The binder covered a surface of DNA-directed RNA polymerase subunit Rpo4 from Ferroplasmaceae made up of the chain's N-terminus, the exposed edge of a short β-strand, and a largely hydrophobic patch on the neighboring helices, with charged residues around its rim.

Target sequence: MKITYKTNNEVFNMLSNVEERTPSENDTLAYVEKFLKYDKDADLKQIYNDISKVHKLPREAIVKIIDIKPSSTEELMAILNSYNVAADNKVLDSILDILRVL

Starting sequence of the 79-residue minibinder: PSALERLLRLARGNLLIFVRKGEPPEVLPPPGAAALERARRADPEGRVAIVVVEVDPDDPEDRATFEAFRATPAGRLFQ

In the starting design, binder I50, V52 and E54, in the third strand, formed backbone hydrogen bonds with target K6, T4 and K2. Binder L7, D62 and T65 surrounded target M1, while the binder's second helix lay against target D27, Y31 and K34. All structures and effects on binding described here were computed, not measured. Each mutant was made from the running best and compared with it, and all changes were to the binder.

Carrying R40D, G46Q and D62Y, the binder was predicted to interact far more weakly than the starting design. R40, in the second helix, had sat near the like charge of target K34, loop residue G46 had grazed target F35, and D62, in the third helix, had hydrogen-bonded to the backbone of target M1. The mutant could not be placed reliably, so the loss could not be traced to any one change.

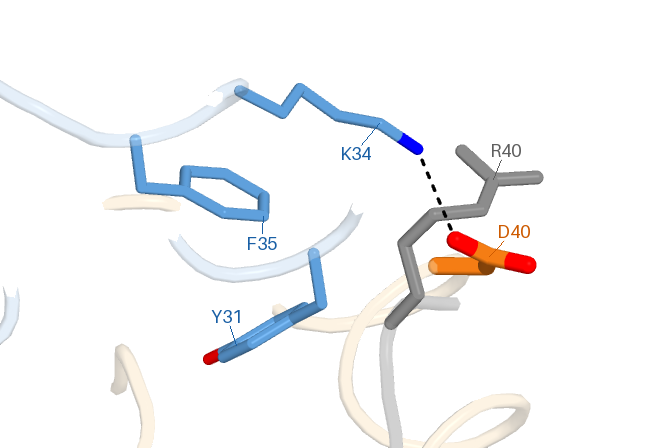
R40D near target Y31, K34 and F35, with the old side chain gray, the new one orange and target residues blue. Only one of the repeated predictions is pictured each time, with dashes for its possible hydrogen bonds; the text counts only contacts that most of the models share.

Given D62T alone, the mutant was expected to fall short of the running best in binding the target. Its position on the target was also uncertain. Threonine is uncharged and branches close to the backbone, so it may have been unable to reproduce aspartate's hydrogen bond at the target's positively charged N-terminus.

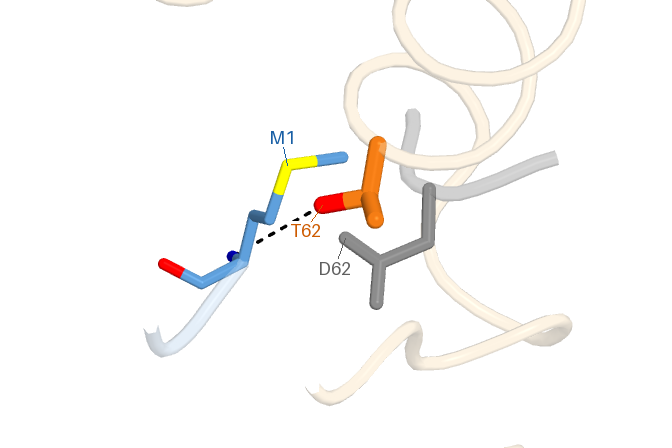
D62T beside target M1.

When A33R and I50F were modeled, the complex was stabilized, and this mutant became the running best. In the second helix, A33 had lacked a steady partner, whereas arginine met target S24 and formed a salt bridge with target D27. I50 had rested on target V32; phenylalanine kept that contact and the strand pairing while also reaching target V11, T28 and Y31. The binder shifted, bringing its P31 onto target T28 and its I17 off it. Either the charge pair or the better-filled hydrophobic patch could explain the gain.

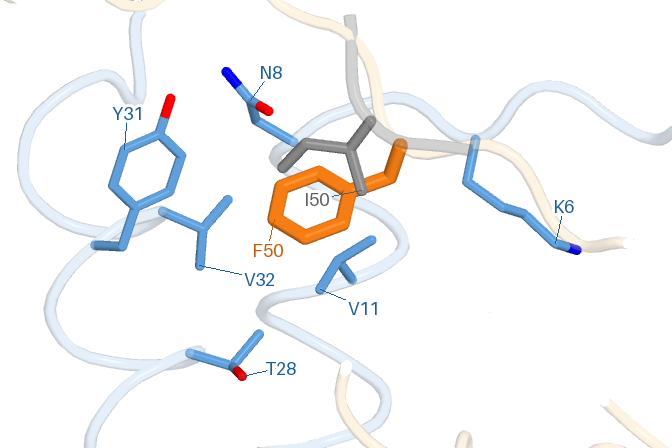
I50F among target K6, V11, T28, Y31 and V32.

With V51R, the binder's predicted interaction was weaker than that of the running best. Both side chains lay against target Y5 from the third strand, but elsewhere binder L28, P31 and A39 lost contact with the target's helices. A compact, β-branched valine probably supported the paired strand better than a flexible, charged arginine.

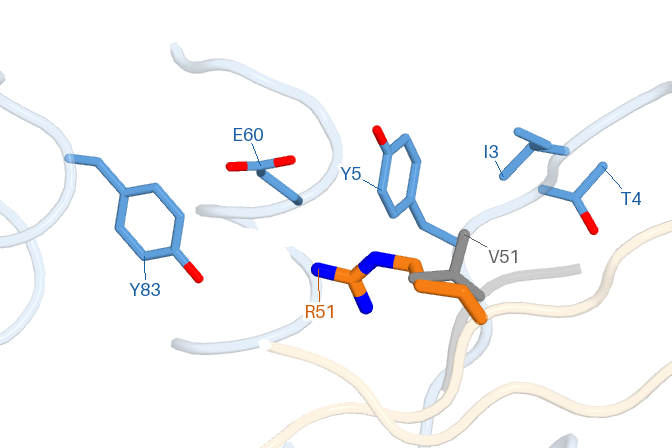
V51R with target I3, T4, Y5, E60 and Y83.

Given L15K and E54R, the mutant was expected to bind less well than the running best. L15, in the first strand, had leaned on target Y31, while lysine only brushed target T28. Arginine at 54 kept the backbone bond to target K2 but lost glutamate's additional contact with it. Giving up a hydrophobic contact and placing a positive charge beside a lysine were both plausible costs.

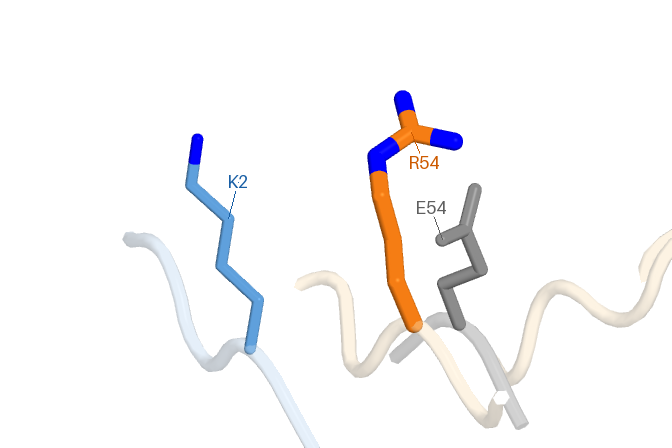
E54R beside target K2, with the old binder laid onto the new pose.

When L36R and V48I were modeled, the complex was strongly destabilized. From the second helix, L36 had spanned target D27, T28 and Y31, of which arginine retained only Y31. Loop residue V48 had been marginal to the interface, and isoleucine found no steady partner. The binder also shifted. Losing the leucine seemed the likelier cause, though neither change was tested alone.

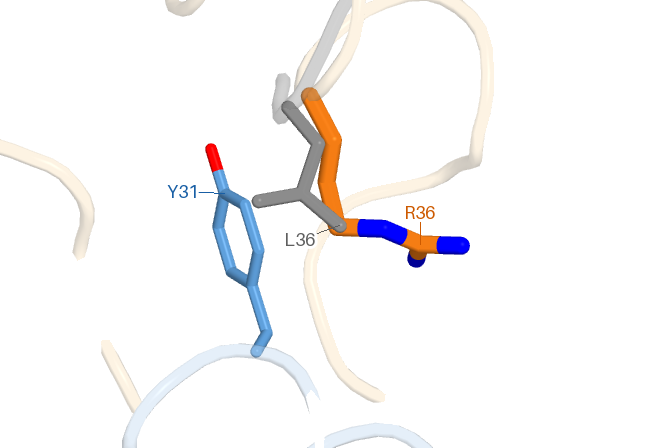
L36R beside target Y31, with the old binder laid onto the new pose.

Carrying P30A, R40L and E45Y, the binder formed a stronger predicted interaction and became the running best. R40 had touched target Y31; leucine reached both target Y31 and F35, a suitable pairing of a nonpolar side chain with aromatic rings, and removed a positive charge near target K34. In the loops, A30 kept proline's contact with target E25 but not S24, and Y45 only skimmed target F35, as glutamate had. Binder I17 also settled against target V11 and M14.

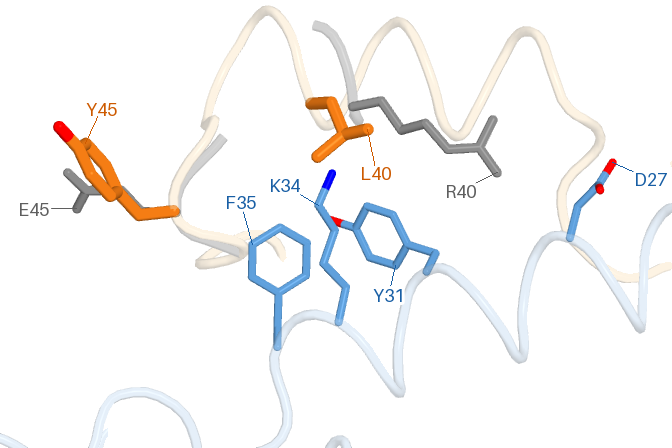
R40L and E45Y near target D27, Y31, K34 and F35.

Given I17F, P44F and Y45V, the mutant was expected to fall far short of the running best. In the first strand, F17 added target L15 and T28 to isoleucine's contacts. Loop positions 44 and 45 left the fringe of target F35, with F44 lying on target I68 and E75 and V45 just reaching target A78. Binder V27 and V53 lost target E25 and I3, respectively, so the new rings may have made their contacts at the expense of the fit elsewhere.

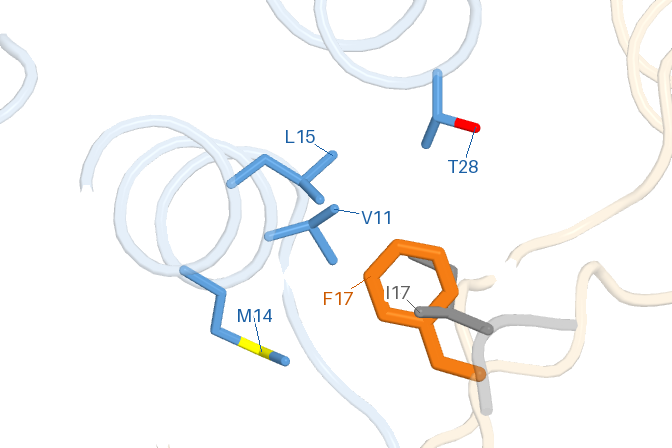
I17F among target V11, M14, L15 and T28.

Modeling L28V and R47I destabilized the complex. L28, in the second strand, had scarcely reached target E25, and valine had no regular contact. At loop position 47, isoleucine preserved the backbone hydrogen bond to target K64 but lost arginine's contact with target I68, perhaps because it was too short.

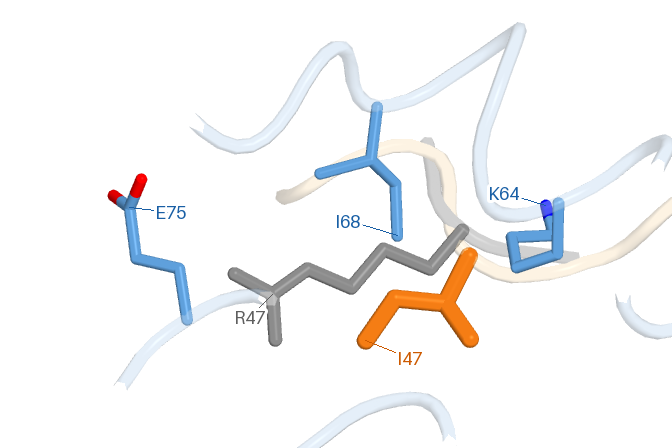
R47I near target K64, I68 and E75.

Carrying R33H and D62Y, the binder was predicted to hold the target far more weakly than the running best did. Histidine touched target P23 but replaced the salt bridge to target D27 with a hydrogen bond, and binder L36 came away from target D27 and Y31. Tyrosine at 62 lost aspartate's hold on target M1 entirely. Two separate polar anchors thus appeared to suffer at once.

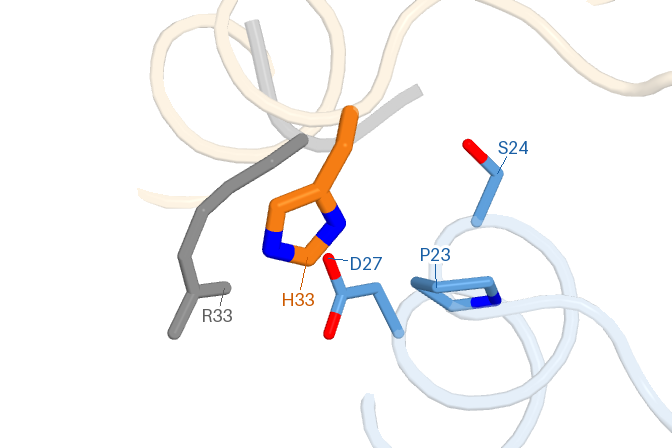
R33H near target P23, S24 and D27.

Given Y45E, the mutant was expected to bind about as well as the running best, which kept its tyrosine. Either residue only grazed target F35. This reversal suggested that the earlier gain from three changes had come from P30A, R40L or both.

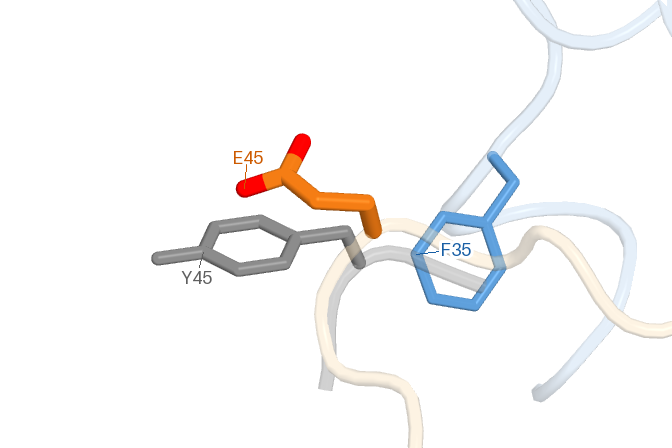
Y45E beside target F35.

When V27Q, G32Q and V52T were modeled, the complex was greatly destabilized. V27, in the second strand, had nestled against target L15, V18 and E25, loop residue G32 had lain at the edge of target S24, and V52 had contacted target K6 and M14. No dependable arrangement emerged for the mutant. Making two hydrophobic contact residues polar may have been costly, as may losing glycine's flexibility.

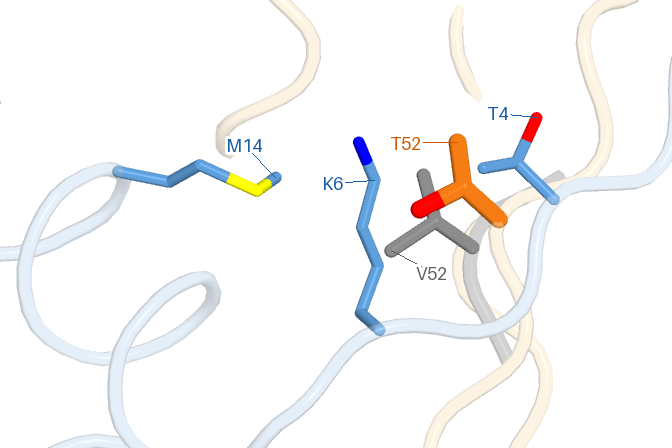
V52T with target T4, K6 and M14.

With R33I, F50L and V52M, the predicted interaction was much weaker than that of the running best. Isoleucine at 33 met target Y31 but could not form the salt bridge to target D27. Leucine at 50 touched target N8 and V11, giving up target T28, Y31 and V32. Methionine at 52 kept valine's contacts and added packing against target T4. The strand pairing survived, which pointed to the lost side-chain interactions as the likely cost.

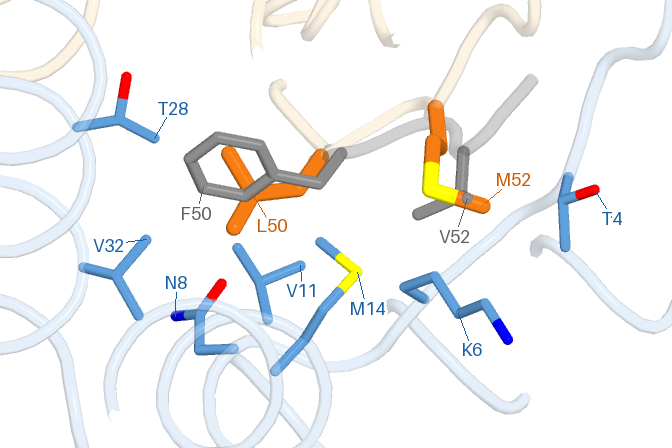
F50L and V52M among target T4, K6, N8, V11, M14, T28 and V32.

Given L40F, R47Y and F50L, the mutant was expected to trail the running best in binding. F40 held target F35 but not Y31, while Y47 preserved arginine's contacts. L50 kept target V11 and V32 but again missed target T28 and Y31. Poorer coverage of that tyrosine from two positions could account for the decline.

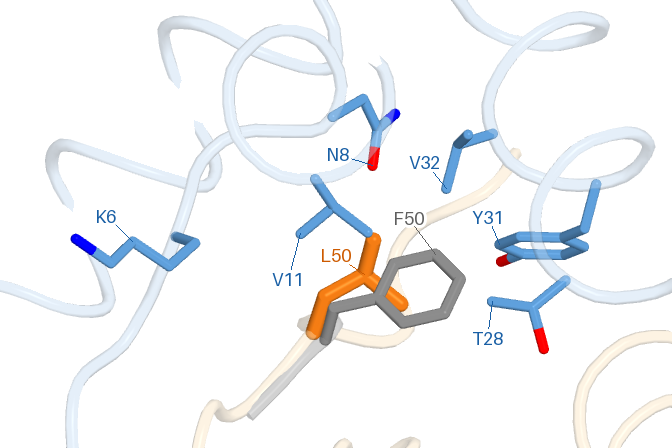
F50L with target V11, T28, Y31 and V32.

When L40E, Y45E and F50I were modeled, the complex lost a great deal of stability. E40 traded target Y31 and F35 for a salt bridge with target K34. I50 retained target Y31 and V32 but lost target V11, T28 and the backbone bond to K6. Since Y45E had been neutral alone, the loss probably arose at 40, 50 or both, and the new charge pair did not make up for it.

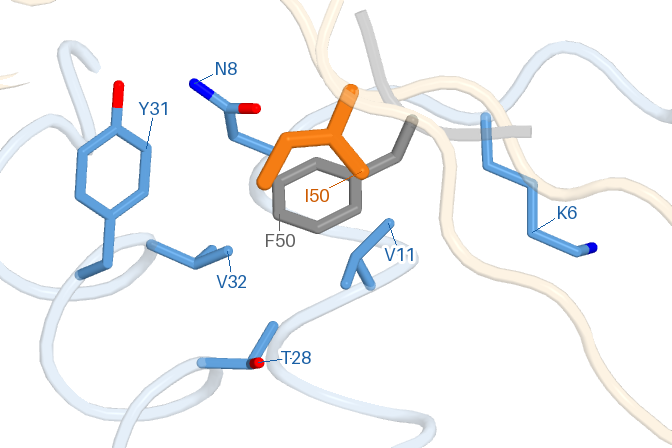
F50I among target K6, V11, T28, Y31 and V32.

Carrying T65F, the binder made a weaker computed interaction than the running best. This third-helix position still touched target M1, but binder L7 and L10 lost target M1 and I3, respectively. The bulky ring may have crowded the binder's first helix away from the target's N-terminus.

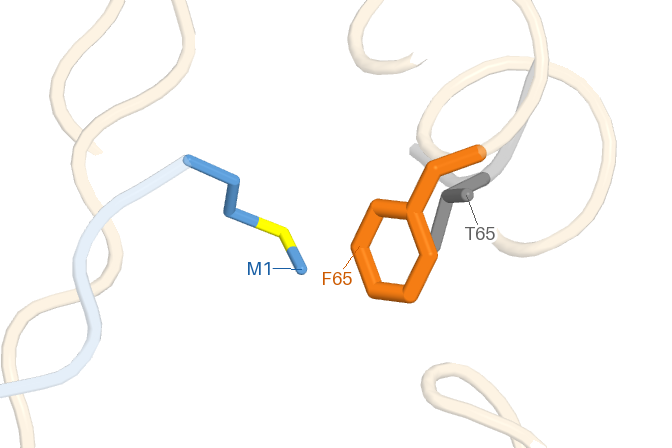
T65F beside target M1, with the old binder laid onto the new pose.

Given P29A, the mutant was expected to far surpass the running best in binding, and it took that place. Neither residue, at the end of the second strand, made steady contact with the target, although neighboring A30 gained target S24. The contacts did not explain so large an effect. Removing proline's backbone constraint may have let the strand and the following loop settle more favorably.

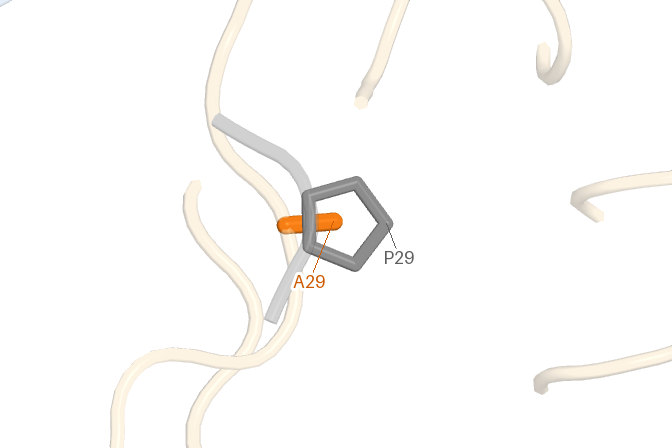
P29A, with no target residue close enough to be drawn.

When Y45S was modeled, the stability of the complex was essentially unaffected, and the running best was retained. Serine, like tyrosine, made only glancing contact with target F35. A salt bridge appeared between binder R47 and target E75 without evident benefit.

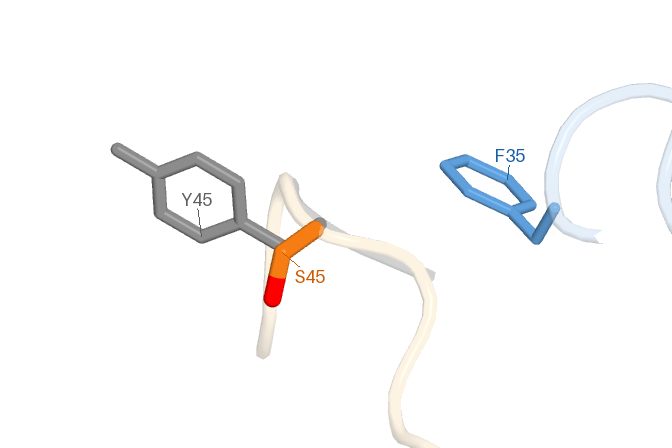
Y45S beside target F35.

Carrying F50Y, E54W and D62V, the binder was predicted to interact far more weakly than the running best. It could not be positioned with any certainty, leaving only the old contacts as a guide. Tyrosine added a hydroxyl to a ring that had occupied the hydrophobic patch, tryptophan replaced the acid beside target K2, and valine had no side-chain group to hydrogen-bond with target M1. Any of these could have contributed.

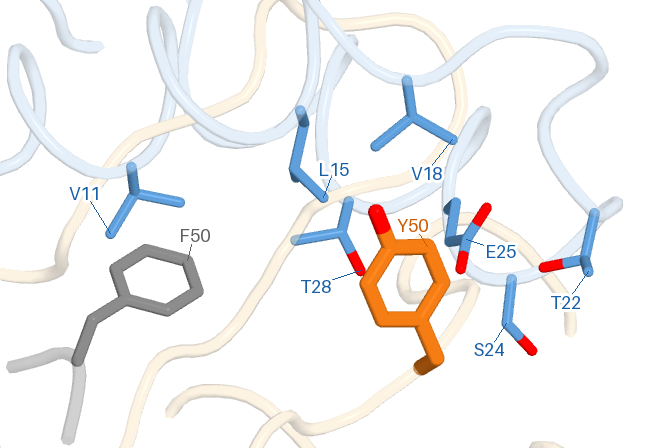
F50Y with target V11, L15, V18, E25 and T28, the mutant laid onto the earlier design's pose.

The best design overall carried P29A, P30A, A33R, R40L, E45Y and I50F. It had a confidently modeled interface and was predicted to bind far better than the starting design.

Its sequence: PSALERLLRLARGNLLIFVRKGEPPEVLAAPGRAALERALRADPYGRVAFVVVEVDPDDPEDRATFEAFRATPAGRLFQ

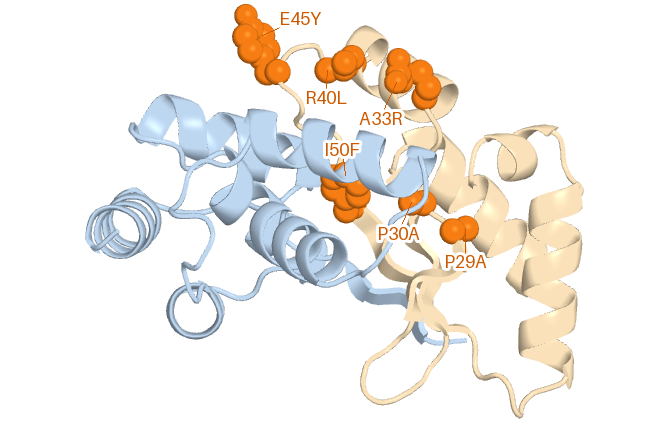
The whole final complex, with the target pale blue, the binder pale orange and side chains that differ from the start as orange spheres.

Against this target, the predictions favored a binder strand paired with target K2, T4 and K6, with valines at binder positions 51 and 52 and a phenylalanine at 50 spanning target V11, T28, Y31 and V32. Around target M1, they favored a hydrogen-bonding aspartate at binder position 62 and the small threonine at 65. On the second helix, the preferred designs had arginine at 33 opposite target D27 and leucines at 36 and 40 covering target Y31 and F35, with further hydrophobic support from binder I17 and V27. Alanine was much preferred to proline at binder position 29, while 45 accepted tyrosine, glutamate or serine.

The predictions disfavored replacing binder D62, putting arginine at 51 or adding a large ring at 65. Mutants that replaced binder F50 or R33, or put polar or charged residues at hydrophobic contact positions, also fared worse, although that evidence came mostly from combined changes. An extra contact or salt bridge was no guarantee of better predicted binding when existing packing was lost along the way.